Client: The target is a transposase IS200-like domain-containing protein from a Caldilineaceae bacterium.

Target sequence: MASFAEFFTANLFFVTQHSVGGEPVLVNEMMMRLMQVALNWAKERAPYERVGYLFLPDQIHLLLRPTGTATLDRIMQRTRQRFQLEYHELLNMPGETLLWQEDYEARRVQDVEQLALYLDAMHLLPVERGLVEQPAAWPYSSVTLWQERGIYPPRWGWRVPTTVPNDS

Starting minibinder: MTLLDLIKSKGMTDEMIDEVEKKMIKLARDNIDKYPFLSDLIPPTADYIIERYSSLNLTKEEALGVINYILVYKHN

Predicted starting complex, target first:
Amino acid sequence: MASFAEFFTANLFFVTQHSVGGEPVLVNEMMMRLMQVALNWAKERAPYERVGYLFLPDQIHLLLRPTGTATLDRIMQRTRQRFQLEYHELLNMPGETLLWQEDYEARRVQDVEQLALYLDAMHLLPVERGLVEQPAAWPYSSVTLWQERGIYPPRWGWRVPTTVPNDS
Amino acid sequence: MTLLDLIKSKGMTDEMIDEVEKKMIKLARDNIDKYPFLSDLIPPTADYIIERYSSLNLTKEEALGVINYILVYKHN
């Protein structure tokens, strides 16, 4: 590992996991917490570092760095399976109803500039979706962790410059 | 070998890395209209590293590597 580029190309991914049919699954605090539990459970056998996250009702976004011998496929498969098991037990339903698509989208993060773009886009998405007026108002987001580091100022996302399309 | 080991092999110390992070935070806080996004902070932080520690003769790739360490590894 002699070059800085090798650390980007090795193991950082931007992941999107969609619900089946776009159905809202993460509809309350209990379901949001269940997703965190499922991700933590998956980490025990398929270790990873989570650089960022966003949970929406019908999808989750993750910036993940698998570690050791873990693969992204294993991390996501274990997460989906654990969530669905616990969901069905909680709701006393048959354990075969799928809630999350079996595939997911993943993009390898190429460099720190692209990482910054993914973090910005992901953390702003609840505002862009009209769920909240500012990023930190969405509680199921890593944005507050990044704010605590000082890298996003407390009013970040309130002062996003608006490119005024069609006015110019 | 870790990314931190590589950074230190170029002459950066833990104190210098902390100074860079503090500079990023200050840039974000003091210039929100100019740097409203994290992605906007990357180029001026890289320039700061190269100029502030010019005796180390860091390339842009190496300066970006320091930022990568701060964002991805330092706090994990």

Consultant: All structures and binding effects here are predictions from modelled interfaces, not measurements.

Client: What does p.Tyr73Trp do to the binder?

Consultant: The modelled interaction gets weaker, so the starting design remains the baseline. In binder helix 4, either ring rests against target Arg65, and binder Leu71 even gains a backbone hydrogen bond to target Arg149. The contacts don't explain the decline.

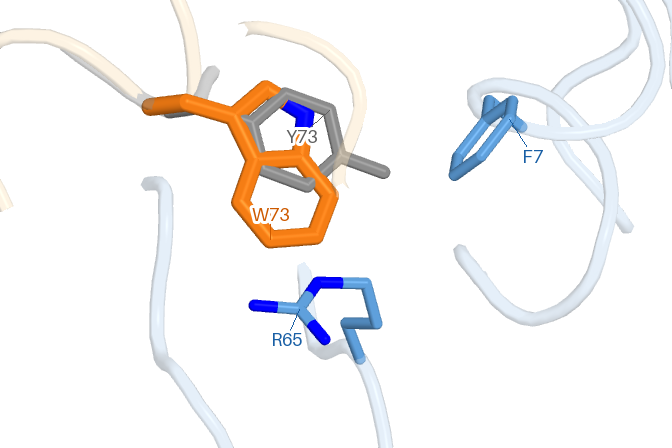
Binder p.Tyr73Trp near target Phe7 and Arg65, with the old side chain gray, the new one orange and target residues blue. Dashes in these pictures mark polar contacts in a single prediction; some don't hold up in repeat predictions, and the text doesn't count them.

Client: How about p.Ile25Leu + p.Leu38Tyr?

Consultant: That variant is far less likely to bind, by the model, and is dropped. In the baseline, Ile25 in helix 2 touches target Gly150. Leu38 in helix 3 nestles among target Ala116, Leu119, Ile151 and Tyr152, with a backbone hydrogen bond to target Asp120. Tyrosine may be too bulky there, but the variant has no reliable placement, and either substitution could be responsible.

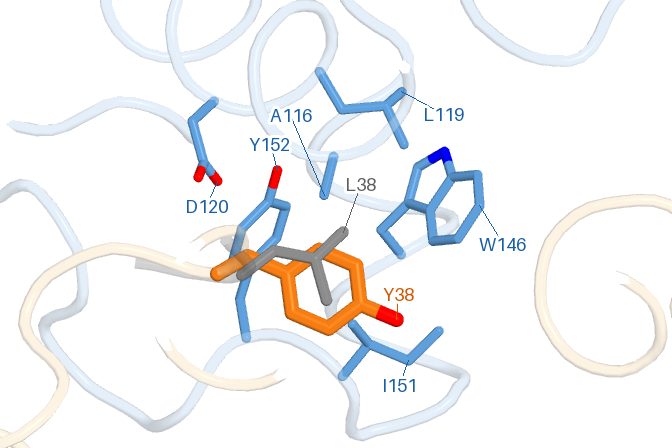
Binder p.Leu38Tyr with target Ala116, Leu119, Asp120, Ile151 and Tyr152.

Client: And p.Lys10Arg + p.Ser39Glu?

Consultant: These are predicted to diminish binding greatly, so the baseline stands. Binder Lys10, in helix 1, lies against target Phe4. Ser39, in helix 3, touches target Ala116 and Leu117 and hydrogen-bonds to target Asp120 through both backbone and side chain. Glutamate would plausibly replace that hydroxyl's bond with charge repulsion, though the model cannot settle on a bound arrangement and Arg10 may contribute.

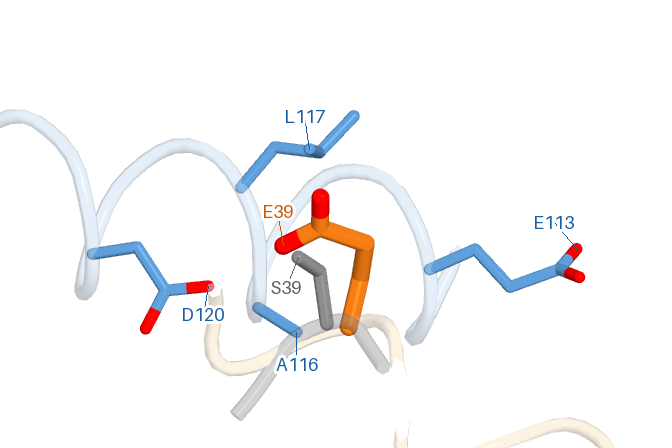
Binder p.Ser39Glu, laid onto the earlier design's pose, with target Glu113, Ala116, Leu117 and Asp120.

Client: What happens with p.Phe37Tyr?

Consultant: It is expected to be a stronger binder and becomes the baseline. This residue sits in the loop before helix 3, where both rings meet target Asp120, Leu124 and Trp156. Tyrosine's hydroxyl might suit these partly polar surroundings, but no new hydrogen bond appears to account for the gain.

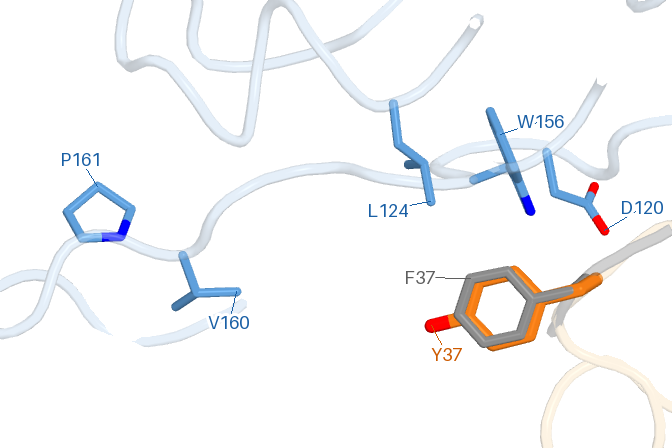
Binder p.Phe37Tyr with target Asp120, Leu124 and Trp156.

Client: What about p.His75Gly?

Consultant: Predicted binding diminishes, and His75 stays. Near the binder's C-terminus, the histidine leans on target Arg149, which glycine hardly reaches. Binder Leu38 also loses contact with target Tyr152. Removing the side chain probably costs useful packing and may loosen the tail.

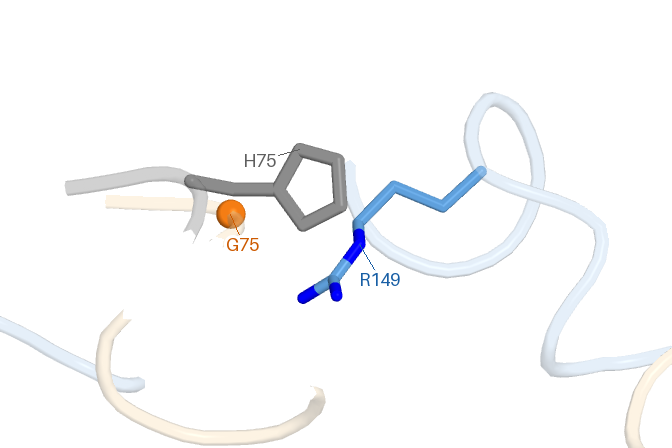
Binder p.His75Gly beside target Arg149.

Client: How does p.Ile32Gln + p.Tyr73Phe fare?

Consultant: The modelled interaction gets stronger, and both join Tyr37 in the baseline. Binder residue 32, in helix 2, touches target Pro153 before and after, while residue 73 stays against target Arg65. Glutamine may suit a partly exposed spot better than isoleucine, but the contacts are unchanged, and this trial cannot divide the credit.

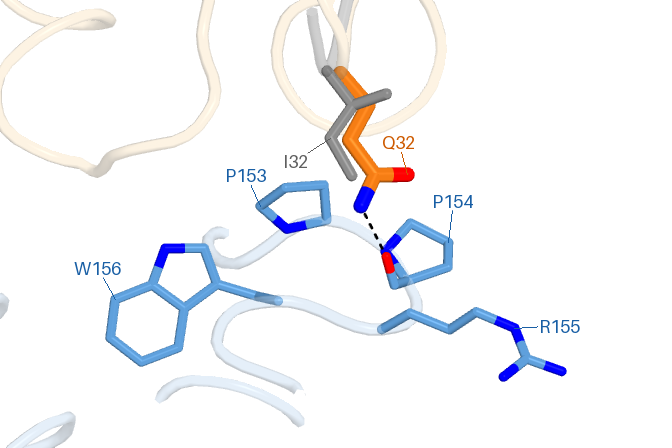
Binder p.Ile32Gln near target Pro153, Pro154, Arg155 and Trp156.

Client: What comes of p.Leu38Ile + p.Ile42Trp, both in helix 3?

Consultant: Predicted binding is about the same, so neither is adopted. Ile38 keeps leucine's partners and adds target Trp146 and Tyr152. Trp42 retains target Val112 and Glu113 but gives up Ala116.

Elsewhere, binder Met24, Pro36 and Ile67 pick up target Ile151, Pro153 and Val112, respectively. Binder Ser39 slips off target Ala116 and Leu117, and binder Asn68 off target Val112. The gains and losses may simply cancel.

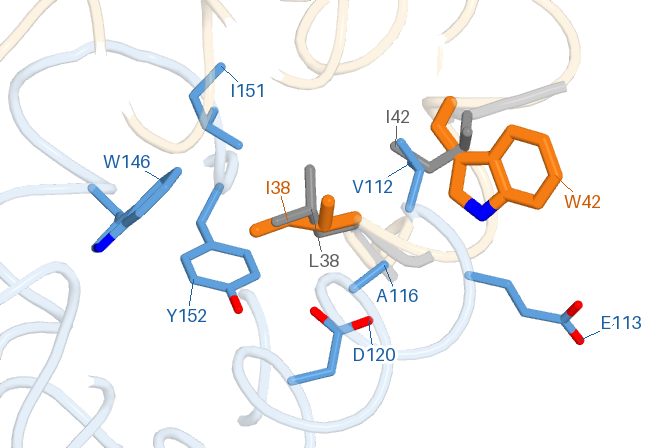
Binder p.Leu38Ile + p.Ile42Trp with target Val112, Glu113, Ala116, Trp146, Ile151 and Tyr152.

Client: And p.Pro36Met + p.Tyr37Ile?

Consultant: This is expected to be a much weaker binder, and the baseline holds. Met36 preserves proline's backbone hydrogen bond to target Trp156. Ile37 still meets target Asp120 and Trp156 but no longer Leu124, while binder Tyr35 gains target Val160. Losing the ring's reach, proline's stiffening of the loop, or both could explain it.

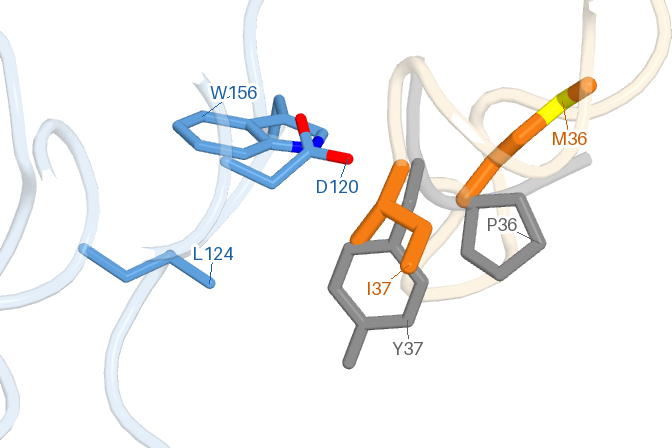
Binder p.Pro36Met + p.Tyr37Ile with target Asp120, Leu124 and Trp156.

Client: What does the model make of p.Leu6His + p.Leu71Tyr?

Consultant: It finds binding far less likely, so both leucines stay. Binder Leu6 covers target Ser3, Phe4 and Phe7, whereas histidine keeps only Phe7. Binder Leu3, Ile7 and Lys10 all lose target Phe4 too.

In helix 4, Tyr71 adds target Val112 to leucine's partners, Leu115 and Trp146. Binder Ala28 gains target Ile151, and binder Leu38 gains packing with target Asp120 and Trp146. Helix 1 coming away from Phe4 seems to outweigh these additions, though either substitution could cause that shift.

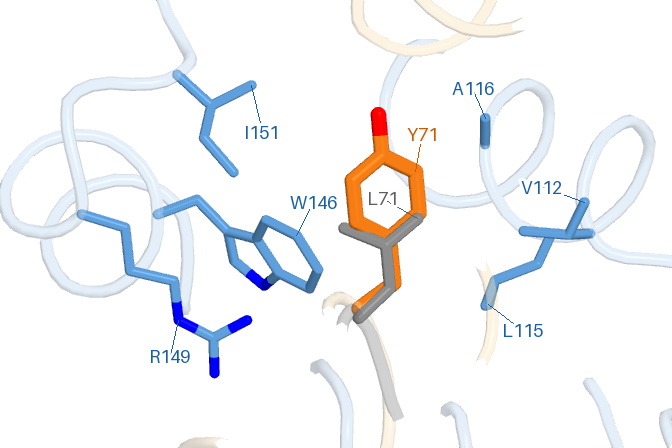
Binder p.Leu71Tyr with target Val112, Leu115, Trp146 and Arg149.

Client: How about p.Lys10Ala + p.Tyr37Glu?

Consultant: The pair is predicted to diminish binding and is set aside. Alanine loses lysine's contact with target Phe4. Glu37 still touches target Asp120 and Trp156, but misses Leu124 and brings a negative charge close to that aspartate. Both changes plausibly hurt, despite binder Ala28 gaining target Ile151 and binder Leu38 gaining target Trp146.

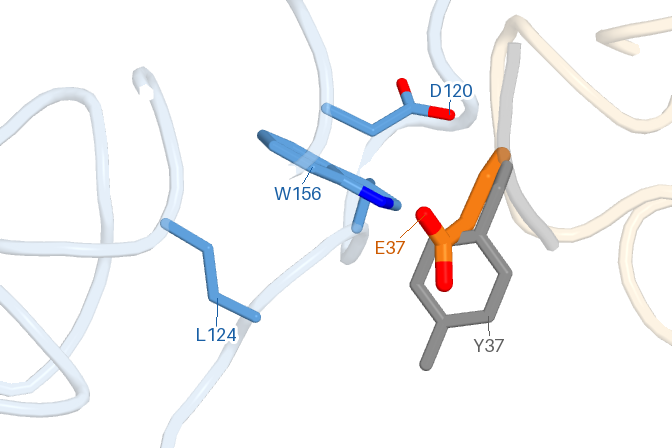
Binder p.Tyr37Glu with target Asp120, Leu124 and Trp156.

Client: What if the substitutions are p.Tyr37Phe + p.Phe73Tyr?

Consultant: The modelled interaction is essentially unchanged, and the baseline keeps Tyr37 and Phe73. Binder residue 37 still meets target Asp120, Leu124 and Trp156, and residue 73 still meets target Arg65. This variant is the starting design with only Gln32 changed, which suggests that glutamine is useful and that the rings matter more than their hydroxyls.

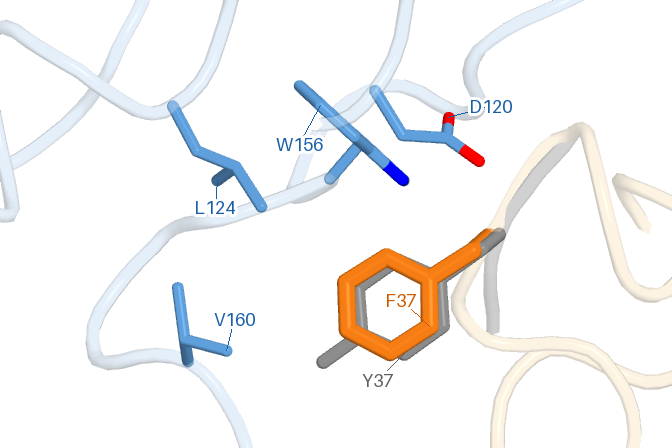
Binder p.Tyr37Phe with target Asp120, Leu124, Trp156 and Val160.

Client: What is the effect of p.Ala28Ile?

Consultant: A weaker binder is expected, so Ala28 remains. From helix 2, alanine only grazes target Gly150, Ile151 and Pro153. Isoleucine presses against Pro153, and binder Ile67 gains target Val112. The added contacts don't explain the loss, although a branched side chain might crowd this narrow gap.

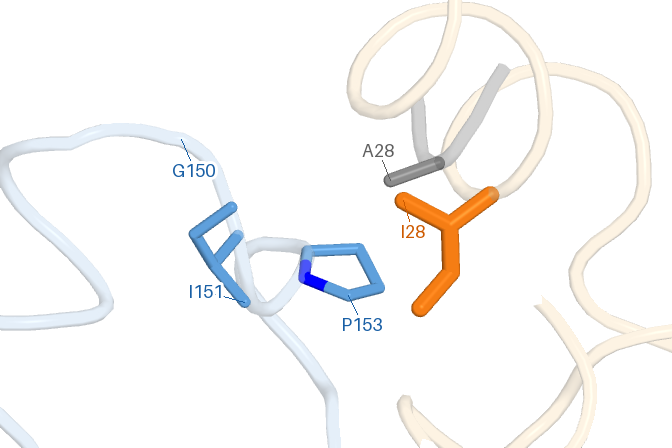
Binder p.Ala28Ile near target Gly150, Ile151 and Pro153.

Client: And p.Lys23Gln?

Consultant: Predicted binding holds about level, and Lys23 is retained. Neither side chain at this helix 2 position makes lasting contact with the target, which probably explains why removing the charge matters so little.

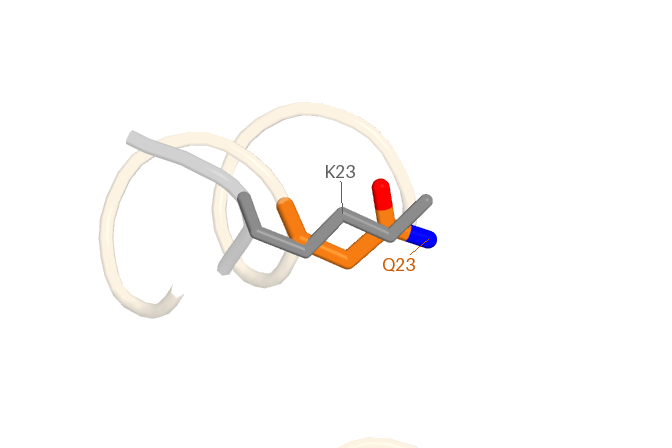
Binder p.Lys23Gln, with no target residue close enough to draw.

Client: What follows from p.Gln32Met + p.Leu64Ile?

Consultant: The modelled interaction gets much weaker, and neither is carried forward. Methionine touches target Pro153 just as glutamine does. In helix 4, Leu64 spans target Phe8 and Val112, but isoleucine reaches only Val112, and binder Glu61 loses target Phe4. Branching nearer the backbone may spoil that fit, though losing the polar Gln32 could matter too.

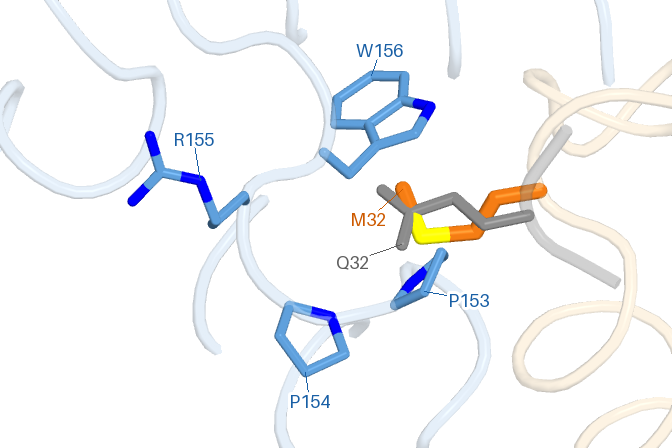
Binder p.Gln32Met near target Pro153, Pro154, Arg155 and Trp156.

Client: How does p.Thr45Tyr + p.Asn68Glu turn out?

Consultant: Together they are predicted to boost binding, and both enter the baseline. Binder residue 45, in helix 3, has no consistent target contact either way. Glu68, in helix 4, lies against target Phe8 and Val112 as asparagine does. Binder Leu71 gains target Ile151, while binder Tyr37 loses target Trp156 and binder Leu38 loses target Leu119. Glutamate generally favors helices more than asparagine, which might help, but the contacts give no clear explanation and neither substitution appears alone.

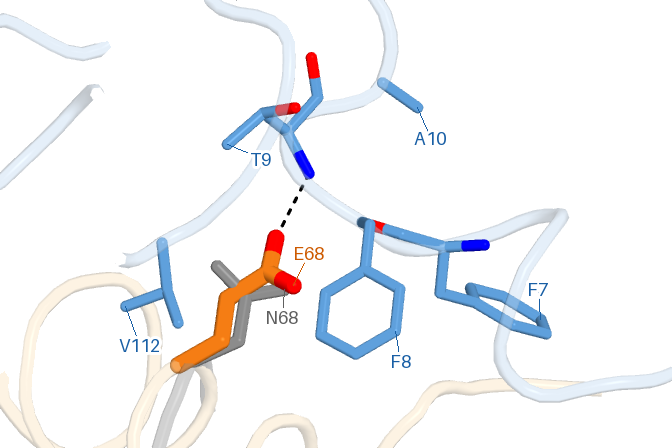
Binder p.Asn68Glu near target Phe7, Phe8 and Val112.

Client: What about p.Gly65Val + p.Ile70Asp?

Consultant: By the model, binding becomes far less likely, so the baseline is unchanged. In helix 4, Gly65 just brushes target Phe4 and Phe8, and Ile70 hydrogen-bonds through its backbone to target Arg149. Valine may crowd the phenylalanines, or aspartate may destabilize the helix. With no dependable structure for the complex, both ideas remain tentative.

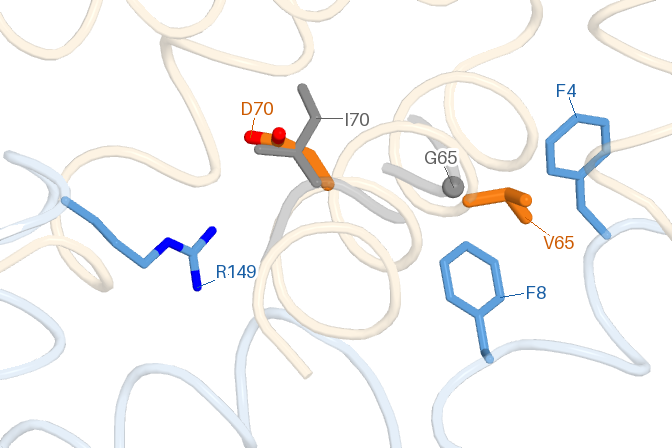
Binder p.Gly65Val + p.Ile70Asp, laid onto the earlier design's pose, with target Phe4, Phe8 and Arg149.

Client: Which design comes out best overall?

Consultant: The one carrying p.Ile32Gln + p.Phe37Tyr + p.Thr45Tyr + p.Asn68Glu + p.Tyr73Phe. It is expected to be a much stronger binder than the starting design, and its interface is modelled with confidence.

Final sequence: MTLLDLIKSKGMTDEMIDEVEKKMIKLARDNQDKYPYLSDLIPPYADYIIERYSSLNLTKEEALGVIEYILVFKHN

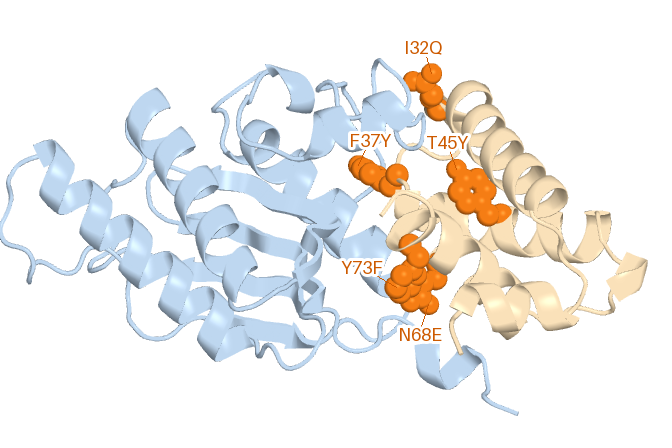
The whole final complex, with the target pale blue, the binder pale orange and side chains that differ from the start as orange spheres.

Client: So what does this target want from a binder?

Consultant: The predictions favor nonpolar cover for target Phe4 and Phe7, supplied by binder Leu3, Leu6, Ile7 and the long chain of Lys10. Along helix 4, they favor Leu64 and Glu68 against target Phe8 and Val112, with little Gly65 alongside and Glu61 hydrogen-bonding to the backbone of target Ala5.

Around target Asp120, they favor binder Pro36, an aromatic ring at 37 that reaches target Leu124, a leucine-sized aliphatic residue at 38, and a small hydrogen-bond donor, serine, at 39.

Near target Pro153, the preference is for small Ala28 and polar Gln32 on the binder. Target Arg149 takes backbone hydrogen bonds from binder Ile70 and Leu71 and packing from binder His75, while target Arg65 pairs with phenylalanine or tyrosine at binder position 73.

The predictions argue against tryptophan at 73, isoleucine at 28 and glycine at 75. Less certainly, because the evidence comes from paired substitutions, they disfavor acidic side chains beside target Asp120, extra bulk at binder positions 38 and 65, and anything that loosens the cover over target Phe4 and Phe8.